# Mutating a nanobody against a saccharopine dehydrogenase-like protein

Target, a saccharopine dehydrogenase-like protein from Lacticaseibacillus: MEQVMPNQDIVFLASSSLVGNQNVVTAMKHTDVQRLIVAGGLGIDDEVAGKFGNWNARMMGDYTPYKQAAKVILDSGLNTTYLRMTWLYDENGNEKYQIVPEGQPLRGTQVTRQAVAKLVTAIVRQPSLYQYANIGVVEPGTEWDKPSFY

Starting nanobody, numbered sequentially: DVQLVESGGGLVQPGGSLRLSCAYSGSIYSINFMDWYRQAPGKERELVAGIHRYKGDTADSTNYADSVKGRFTISRDSAKNTVYLQMNSLKPEDTAVYYCNAKVSDGFDGYQYWGQGTQVTVSS

Co-folded model of the target and the binder:
């Protein structure tokens, strides 16, 4: 259950399977809830470049299920902010993030869970941010061959 | 979740040998990477050796810090949920606390686990 929402009828979804995501989309359409924030993952647009892209591919394996799960969301017509998050970690006091627009290479190898939470909170407080958007989320200055903790 | 217990440290003379063990338990579905790190007094923690398996690989890959190549060997016994570090031809500069590290991933949502460390002292 990835439901979190305050006054604006916003659904937050940690992306799961094609079927799970489709069930959430169906339920939202039946209840006329339009605003969706999805915690998804990097690589669903083949956007992860360079040596990091090679490393990520070896770690993740077959991307077909991740792409299918993302497609059901992105093709839904719902007012979605899809977050293509890079590799998650924890670091006290680090909430830095950078947005990678759709169509741009994603090179940041990591981002803190706290930084993503800060972005999600900003969207919940101002739901007009990143409407109908597919954005990468990385920590600035982390354009390396792999996350620092690997 | 995942628990790591190192053993096998101790005091040894230069030129001697020790075998460190790291027993792991808990939810181990996606342990991709097992590493040994060490930290000498006043120095930063450094990677010593790693044993890794990526998705689709049928065999483990290993890597070593230059300072230990040819002297240390990392191995895994999956049936015993244990990783070993065989340390031969030990030198005083190998004196450190040795830490086992495991990286567990569920897609890009990865976690690290550390053991509490085992002391290795190489002294005459």
């Amino acid at each position: 259950m990835e439901q979190v929402m305050p006054n604006q009828d916003i659904v937050f979804l940690a992306s799961s399977s094609l079927v799970g995501n489709q069930n959430v989309v169906t339920a939202m359409k039946h209840t006329d809830v339009q605003r969706l924030i999805v915690a998804g993952g990097l690589g669903i647009d083949d956007e992860v470049a360079g040596k990091f892209g090679n490393w990520n591919a070896r770690m993740m394996g077959d991307y077909t299920p991740y792409k299918q799960a993302a497609k059901v969301i992105l093709d839904s017509g719902l007012n979605t902010t899809y977050l293509r998050m890079t590799w998650l970690y924890d670091e006290n006091g680090n909430e830095k993030y950078q947005i990678v627009p759709e169509g741009q290479p994603l090179r940041g190898t990591q981002v803190t869970r706290q930084a993503v939470a800060k972005l999600v909170t900003a969207i919940v407080r101002q739901p007009s941010l990143y409407q109908y958007a597919n954005i990468g989320v990385v920590e600035p200055g982390t354009e390396w061959d792999k996350p620092s903790f690997y | 979740d995942v628990q790591l217990v190192e053993s096998g440290g101790g005091l040894v003379q230069p030129g001697g040998s020790l075998r460190l063990s790291c027993a792991y338990s808990g939810s181990i579905y996606s342990i991709n990477f097992m590493d040994w790190y060490r930290q000498a007094p006043g120095k930063e923690r450094e990677l010593v050796a790693g044993i890794h398996r990526y998705k689709g690989d049928t065999a483990d890959s290993t890597n070593y810090a230059d300072s230990v190549k040819g002297r240390f060997t990392i191995s895994r016994d999956s049936a015993k949920n244990t990783v070993y570090l065989q340390m031969n031809s030990l030198k005083p500069e190998d004196t450190a606390v040795y830490y086992c590290n495991a990286k567990v991933s569920d897609g890009f949502d990865g976690y690290q686990y550390w053991g509490q460390g085992t002391q290795v002292t190489v002294s005459s």

All structures and binding effects here are computed predictions, not measurements.

## Candidate 1: Y54→P + G107→P

Binder Y54, in CDR2, rests against target R58 and M59, while G107, in CDR3, grazes target M60, Y66 and W87. Would two prolines hurt the binder's grip?

Prediction: Yes, they would weaken binding, and no reliable pose emerges. Losing the aromatic ring or restricting either loop's backbone could be responsible. The starting design remains the running best.

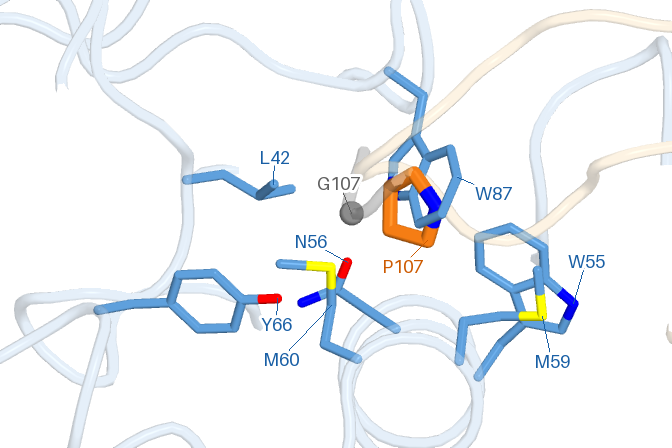
G107→P, overlaid on the earlier pose near target M60, Y66 and W87, with the old side chain gray, the new one orange and target residues blue. The close-ups each come from a single predicted structure, whose polar contacts are dashed; the text counts only contacts that most of the models share.

## Candidate 2: N32→F + F108→Q

Binder N32, in CDR1, brushes target M59. F108, in CDR3, nestles among target G40, G41, L42, M60, M85, W87 and L88, and hydrogen-bonds to L88 backbone to backbone. Does this pair undermine what the running best does well?

Prediction: Yes, severely, leaving the binder's placement uncertain. Polar glutamine probably suits that hydrophobic pocket poorly, though added bulk at 32 may contribute.

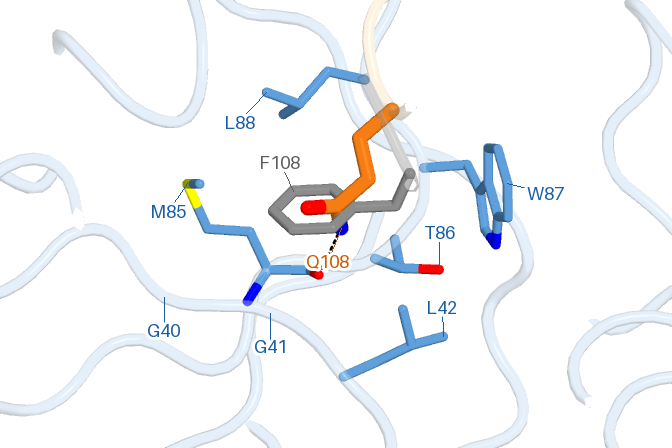
F108→Q among target L42, M85, W87 and L88.

## Candidate 3: K55→P

Binder K55, in CDR2, touches target G61 and shares a backbone hydrogen bond with target R58. Does proline leave binding better or worse?

Prediction: Better. P55 gives up those contacts and settles against target M59. Its nonpolar ring suits methionine and may also steady the loop. This becomes the running best.

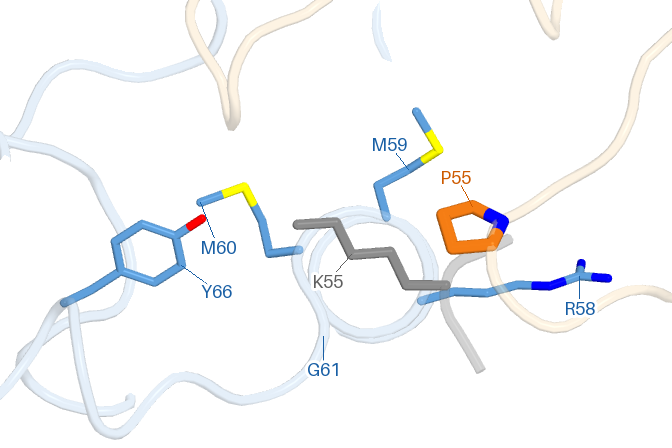
K55→P beside target R58, M59 and G61.

## Candidate 4: G110→V

The backbone of binder G110, in CDR3, hydrogen-bonds to target R113. Would valine hurt the grip?

Prediction: Yes, it would weaken binding sharply, and the complex cannot be modelled with confidence. With its present neighbours, the loop may struggle to accommodate a branched side chain. The mutation is set aside.

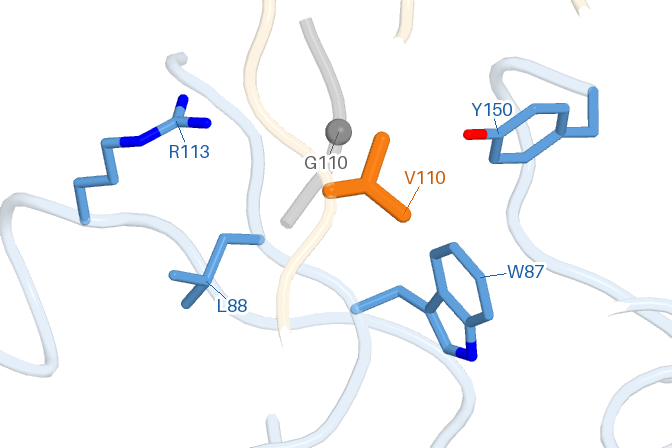
G110→V near target W87, L88, R113 and Y150.

## Candidate 5: D109→S + G110→V

Binder D109 lies against target L88 and forms a salt bridge with target R113, which also bonds to the G110 backbone. Does changing both undermine the running best?

Prediction: No, it builds on it. S109 keeps the L88 contact and hydrogen-bonds to R113. V110 retains the backbone bond to R113, adds one to the L88 backbone, and meets target W87, F149 and Y150, aromatic partners well suited to valine.

Since valine alone fares badly, its effect depends on position 109. Perhaps the smaller, neutral serine lets the loop settle closer. Both mutations join the running best.

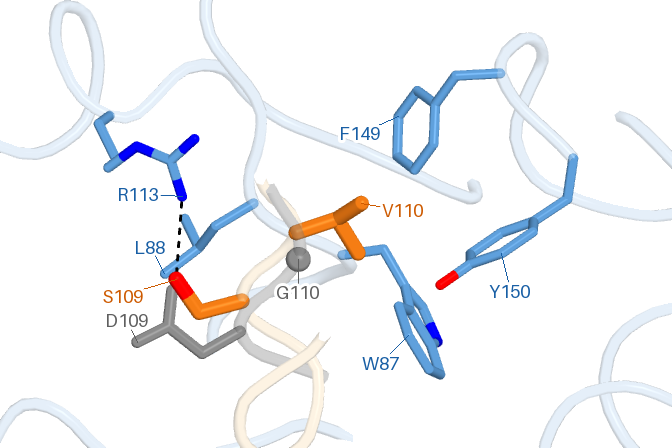
D109→S + G110→V with target W87, L88, R113, F149 and Y150.

## Candidate 6: K103→M + G107→V

Binder K103, in CDR3, lies along target F149 and Y150 and hydrogen-bonds to the F149 backbone. G107 only skims target M60 and W87. Is binding better or worse with these hydrophobic replacements?

Prediction: Much worse, with no dependable pose. Methionine cannot make lysine's hydrogen bond, and valine may strain the loop at 107. Either could explain the loss.

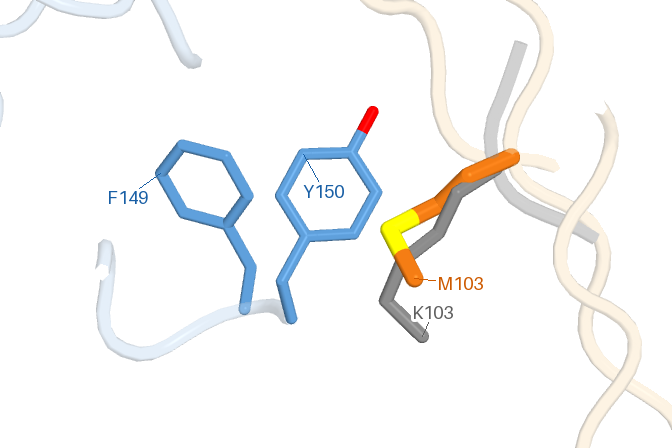
K103→M, overlaid on the earlier pose beside target F149 and Y150.

## Candidate 7: D57→E + Q112→M

Binder D57, in CDR2, forms a salt bridge with target R58, and Q112, in CDR3, has only glancing contact with target F149. Would this pair hurt the grip?

Prediction: No, it would improve it. E57 preserves the salt bridge, and M112 fits against target Y89 and F149. Flexible, nonpolar methionine suits those rings, but glutamate's longer reach may also help, and neither mutation is tested alone. Both enter the running best.

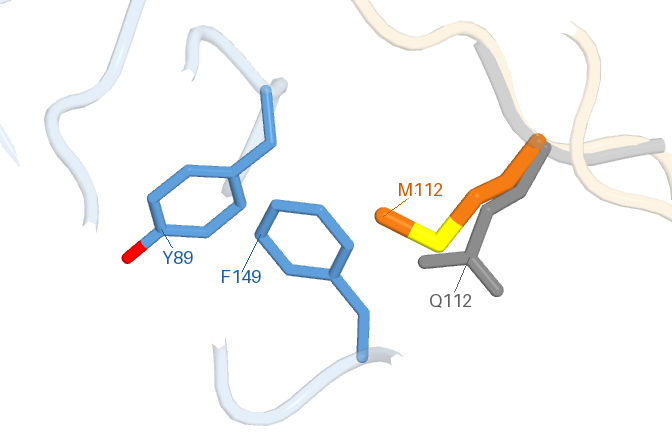
Q112→M beside target Y89 and F149.

## Candidate 8: E57→D + S109→D

Binder E57 pairs with target R58, while S109 touches target L88 and hydrogen-bonds to target R113. Does restoring both aspartates undermine the running best?

Prediction: Yes, badly, and the pose becomes unreliable. D57 is tolerated in earlier designs, so suspicion falls on D109 beside V110, the combination also present in candidate 4. A possible salt bridge seems unable to make up for a poor fit.

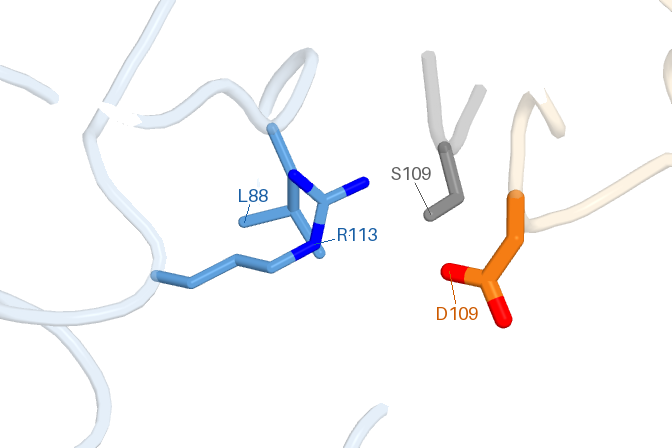
S109→D near target L88 and R113.

## Candidate 9: I28→T + I31→V

Binder I28 and I31, in CDR1, make no lasting contact with the target. Do smaller side chains leave binding better or worse?

Prediction: Neither; binding looks about equal. T28 and V31 also stay clear of the interface, which probably explains the indifference. The running best keeps its isoleucines.

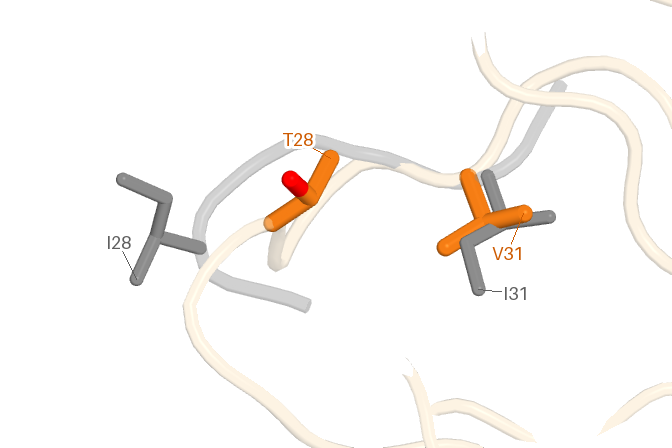
I28→T + I31→V, with no target residue close enough to draw.

## Candidate 10: K103→R

Binder K103 touches target F149 and Y150 and donates a hydrogen bond to the F149 backbone. Would arginine, also positively charged, hurt the grip?

Prediction: Yes, it would weaken binding. R103 keeps the same contacts, but binder M112 loses touch with target Y89. The broader guanidinium group may nudge neighbouring residues out of place, so lysine stays.

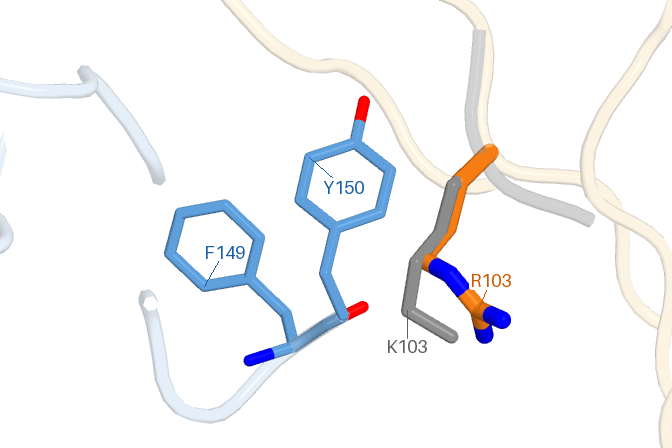
K103→R beside target F149 and Y150.

## Candidate 11: S109→T + Y111→R

Binder S109 contacts target L88 and R113, and Y111, also in CDR3, leans against that same arginine. Does this pair undermine the running best?

Prediction: Yes, heavily, and no trustworthy pose is found. R111 would put a positive charge beside target R113, and threonine's extra methyl group could crowd the loop. Their effects cannot be separated.

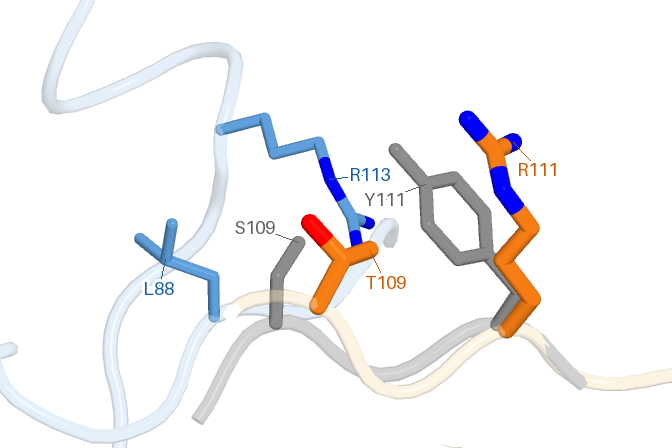
S109→T + Y111→R, overlaid on the earlier pose near target L88 and R113.

## Candidate 12: F33→Y + Y54→G

Binder F33, in CDR1, sits against target M59 and Y150. Y54 now covers target W55, R58 and M59 and hydrogen-bonds to W55. Is binding better or worse after these mutations?

Prediction: Far worse, with the binder's position unresolved. Glycine removes the whole side chain that lies along this target helix, a likely cost. The new hydroxyl at 33 may also sit poorly in nonpolar surroundings.

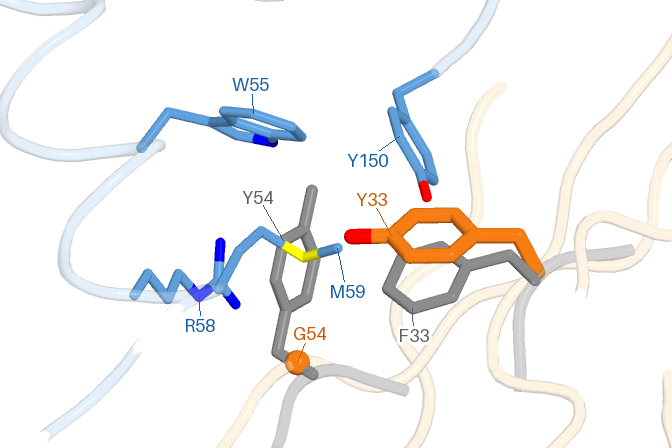
F33→Y + Y54→G, overlaid on the earlier pose near target W55, R58, M59 and Y150.

## Candidate 13: P55→F + S109→R

Binder P55 touches target M59, and S109 lies by target L88, hydrogen-bonded to R113. Would larger side chains hurt the grip?

Prediction: Yes, they would weaken binding greatly, leaving no credible pose. R109 could crowd and repel target R113, while phenylalanine gives up proline's backbone constraint. Either or both may matter.

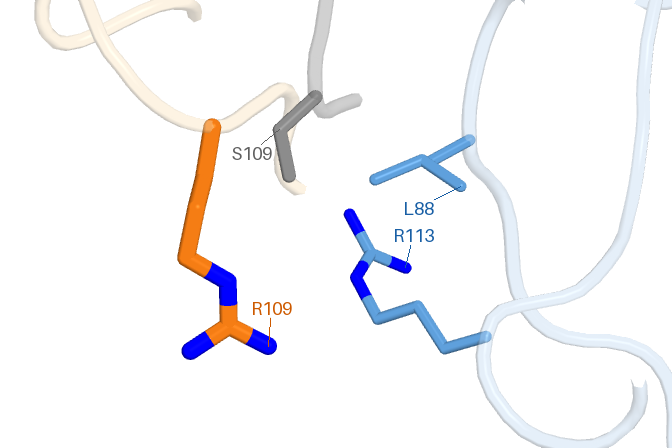
S109→R, overlaid on the earlier pose beside target L88 and R113.

## Candidate 14: I28→T

Binder I28 has no persistent partner on the target. Does threonine alone undermine the running best?

Prediction: No, it keeps pace. T28 likewise finds no partner, consistent with candidate 9 and with this position contributing little. The running best is unchanged.

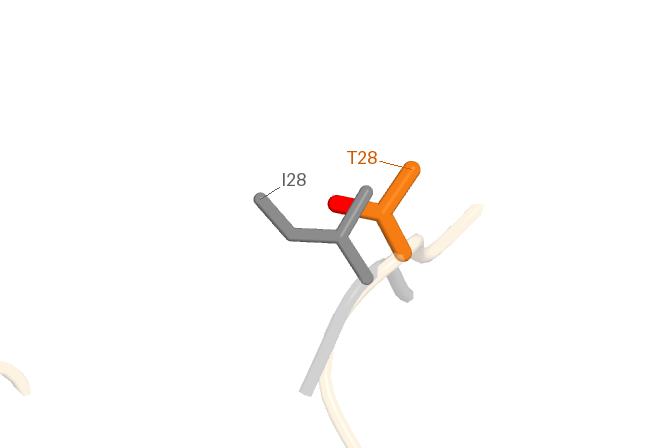
I28→T, with no target residue near enough to show.

## Candidate 15: P55→V + V110→G

Binder P55 meets target M59. V110 touches target W87, F149 and Y150, and its backbone bonds to target L88 and R113. Does this pair leave binding better or worse?

Prediction: Much worse, and the modelled pose is doubtful. Glycine removes valine's contacts with the aromatic cluster, and replacing proline may loosen CDR2. Both loops could therefore be less firmly held.

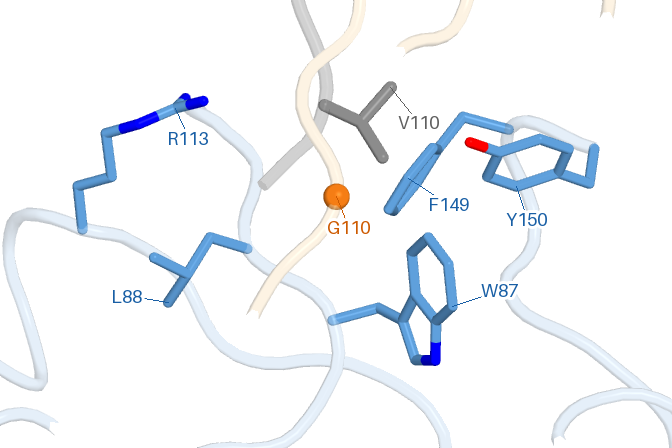
V110→G among target W87, L88, R113, F149 and Y150.

## Candidate 16: Y54→D + Y111→Q

Binder Y54 spans target W55, R58 and M59, with a hydrogen bond to W55, and Y111 rests on target R113. Would replacing both tyrosines hurt the grip?

Prediction: Yes, it would weaken binding drastically, with no convincing pose. Aspartate might seem a natural partner for R58, but neither replacement offers a flat ring for an arginine to lie against. Which loss matters more is unclear.

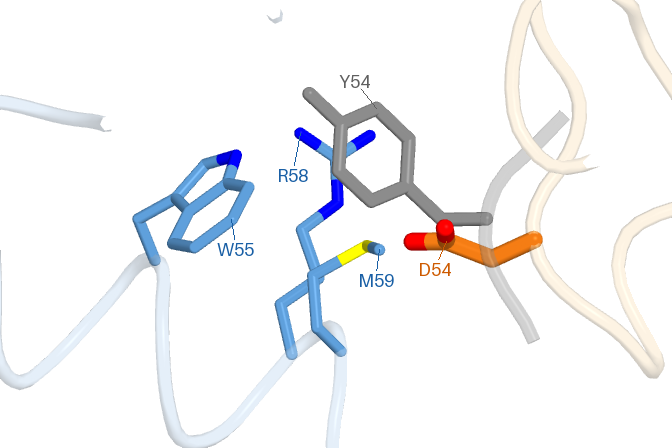
Y54→D, overlaid on the earlier pose near target W55, R58 and M59.

## The resulting design

Candidate 7 is the overall best, carrying K55→P + D57→E + D109→S + G110→V + Q112→M. Its interface is modelled with confidence, and it is predicted to bind far better than the starting nanobody.

Final sequence: DVQLVESGGGLVQPGGSLRLSCAYSGSIYSINFMDWYRQAPGKERELVAGIHRYPGETADSTNYADSVKGRFTISRDSAKNTVYLQMNSLKPEDTAVYYCNAKVSDGFSVYMYWGQGTQVTVSS

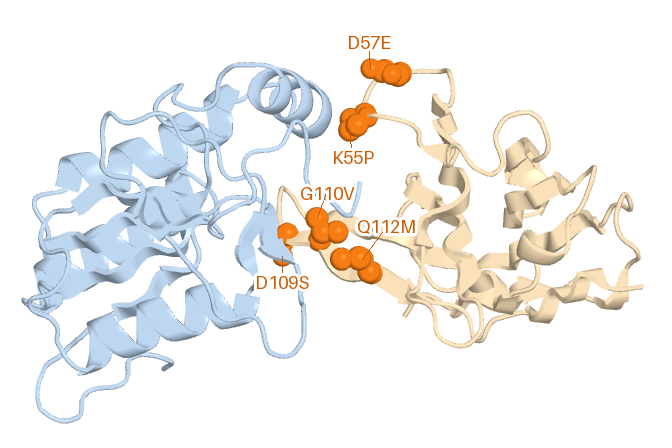
The whole final complex, with the target pale blue, the binder pale orange and side chains that differ from the start as orange spheres.

## What this target wants from a binder

The predictions favor a hydrophobic CDR3 held by hydrogen bonds. Binder F108 fills the pocket around target L42, M60, M85 and W87, V110 meets target W87, F149 and Y150, and both bond to the target L88 backbone. Valine at 110 is favored with small, neutral serine at 109. Binder K103 and M112 flank target F149, and lysine is preferred to arginine at 103. Aromatic Y111 covers target R113.

Along the target helix bearing W55, R58 and M59, the predictions favor binder aromatics at 33 and 54, proline at 55, and an acidic residue at 57 to pair with R58. Binder positions 28 and 31 appear to tolerate the modest changes tried.

The clearest things to avoid are D109 beside V110 and arginine at 103. With less certainty, because the evidence comes from paired mutations, the predictions also discourage removing the rings at 54, 108 or 111, replacing G107, and placing positive charge next to target R113.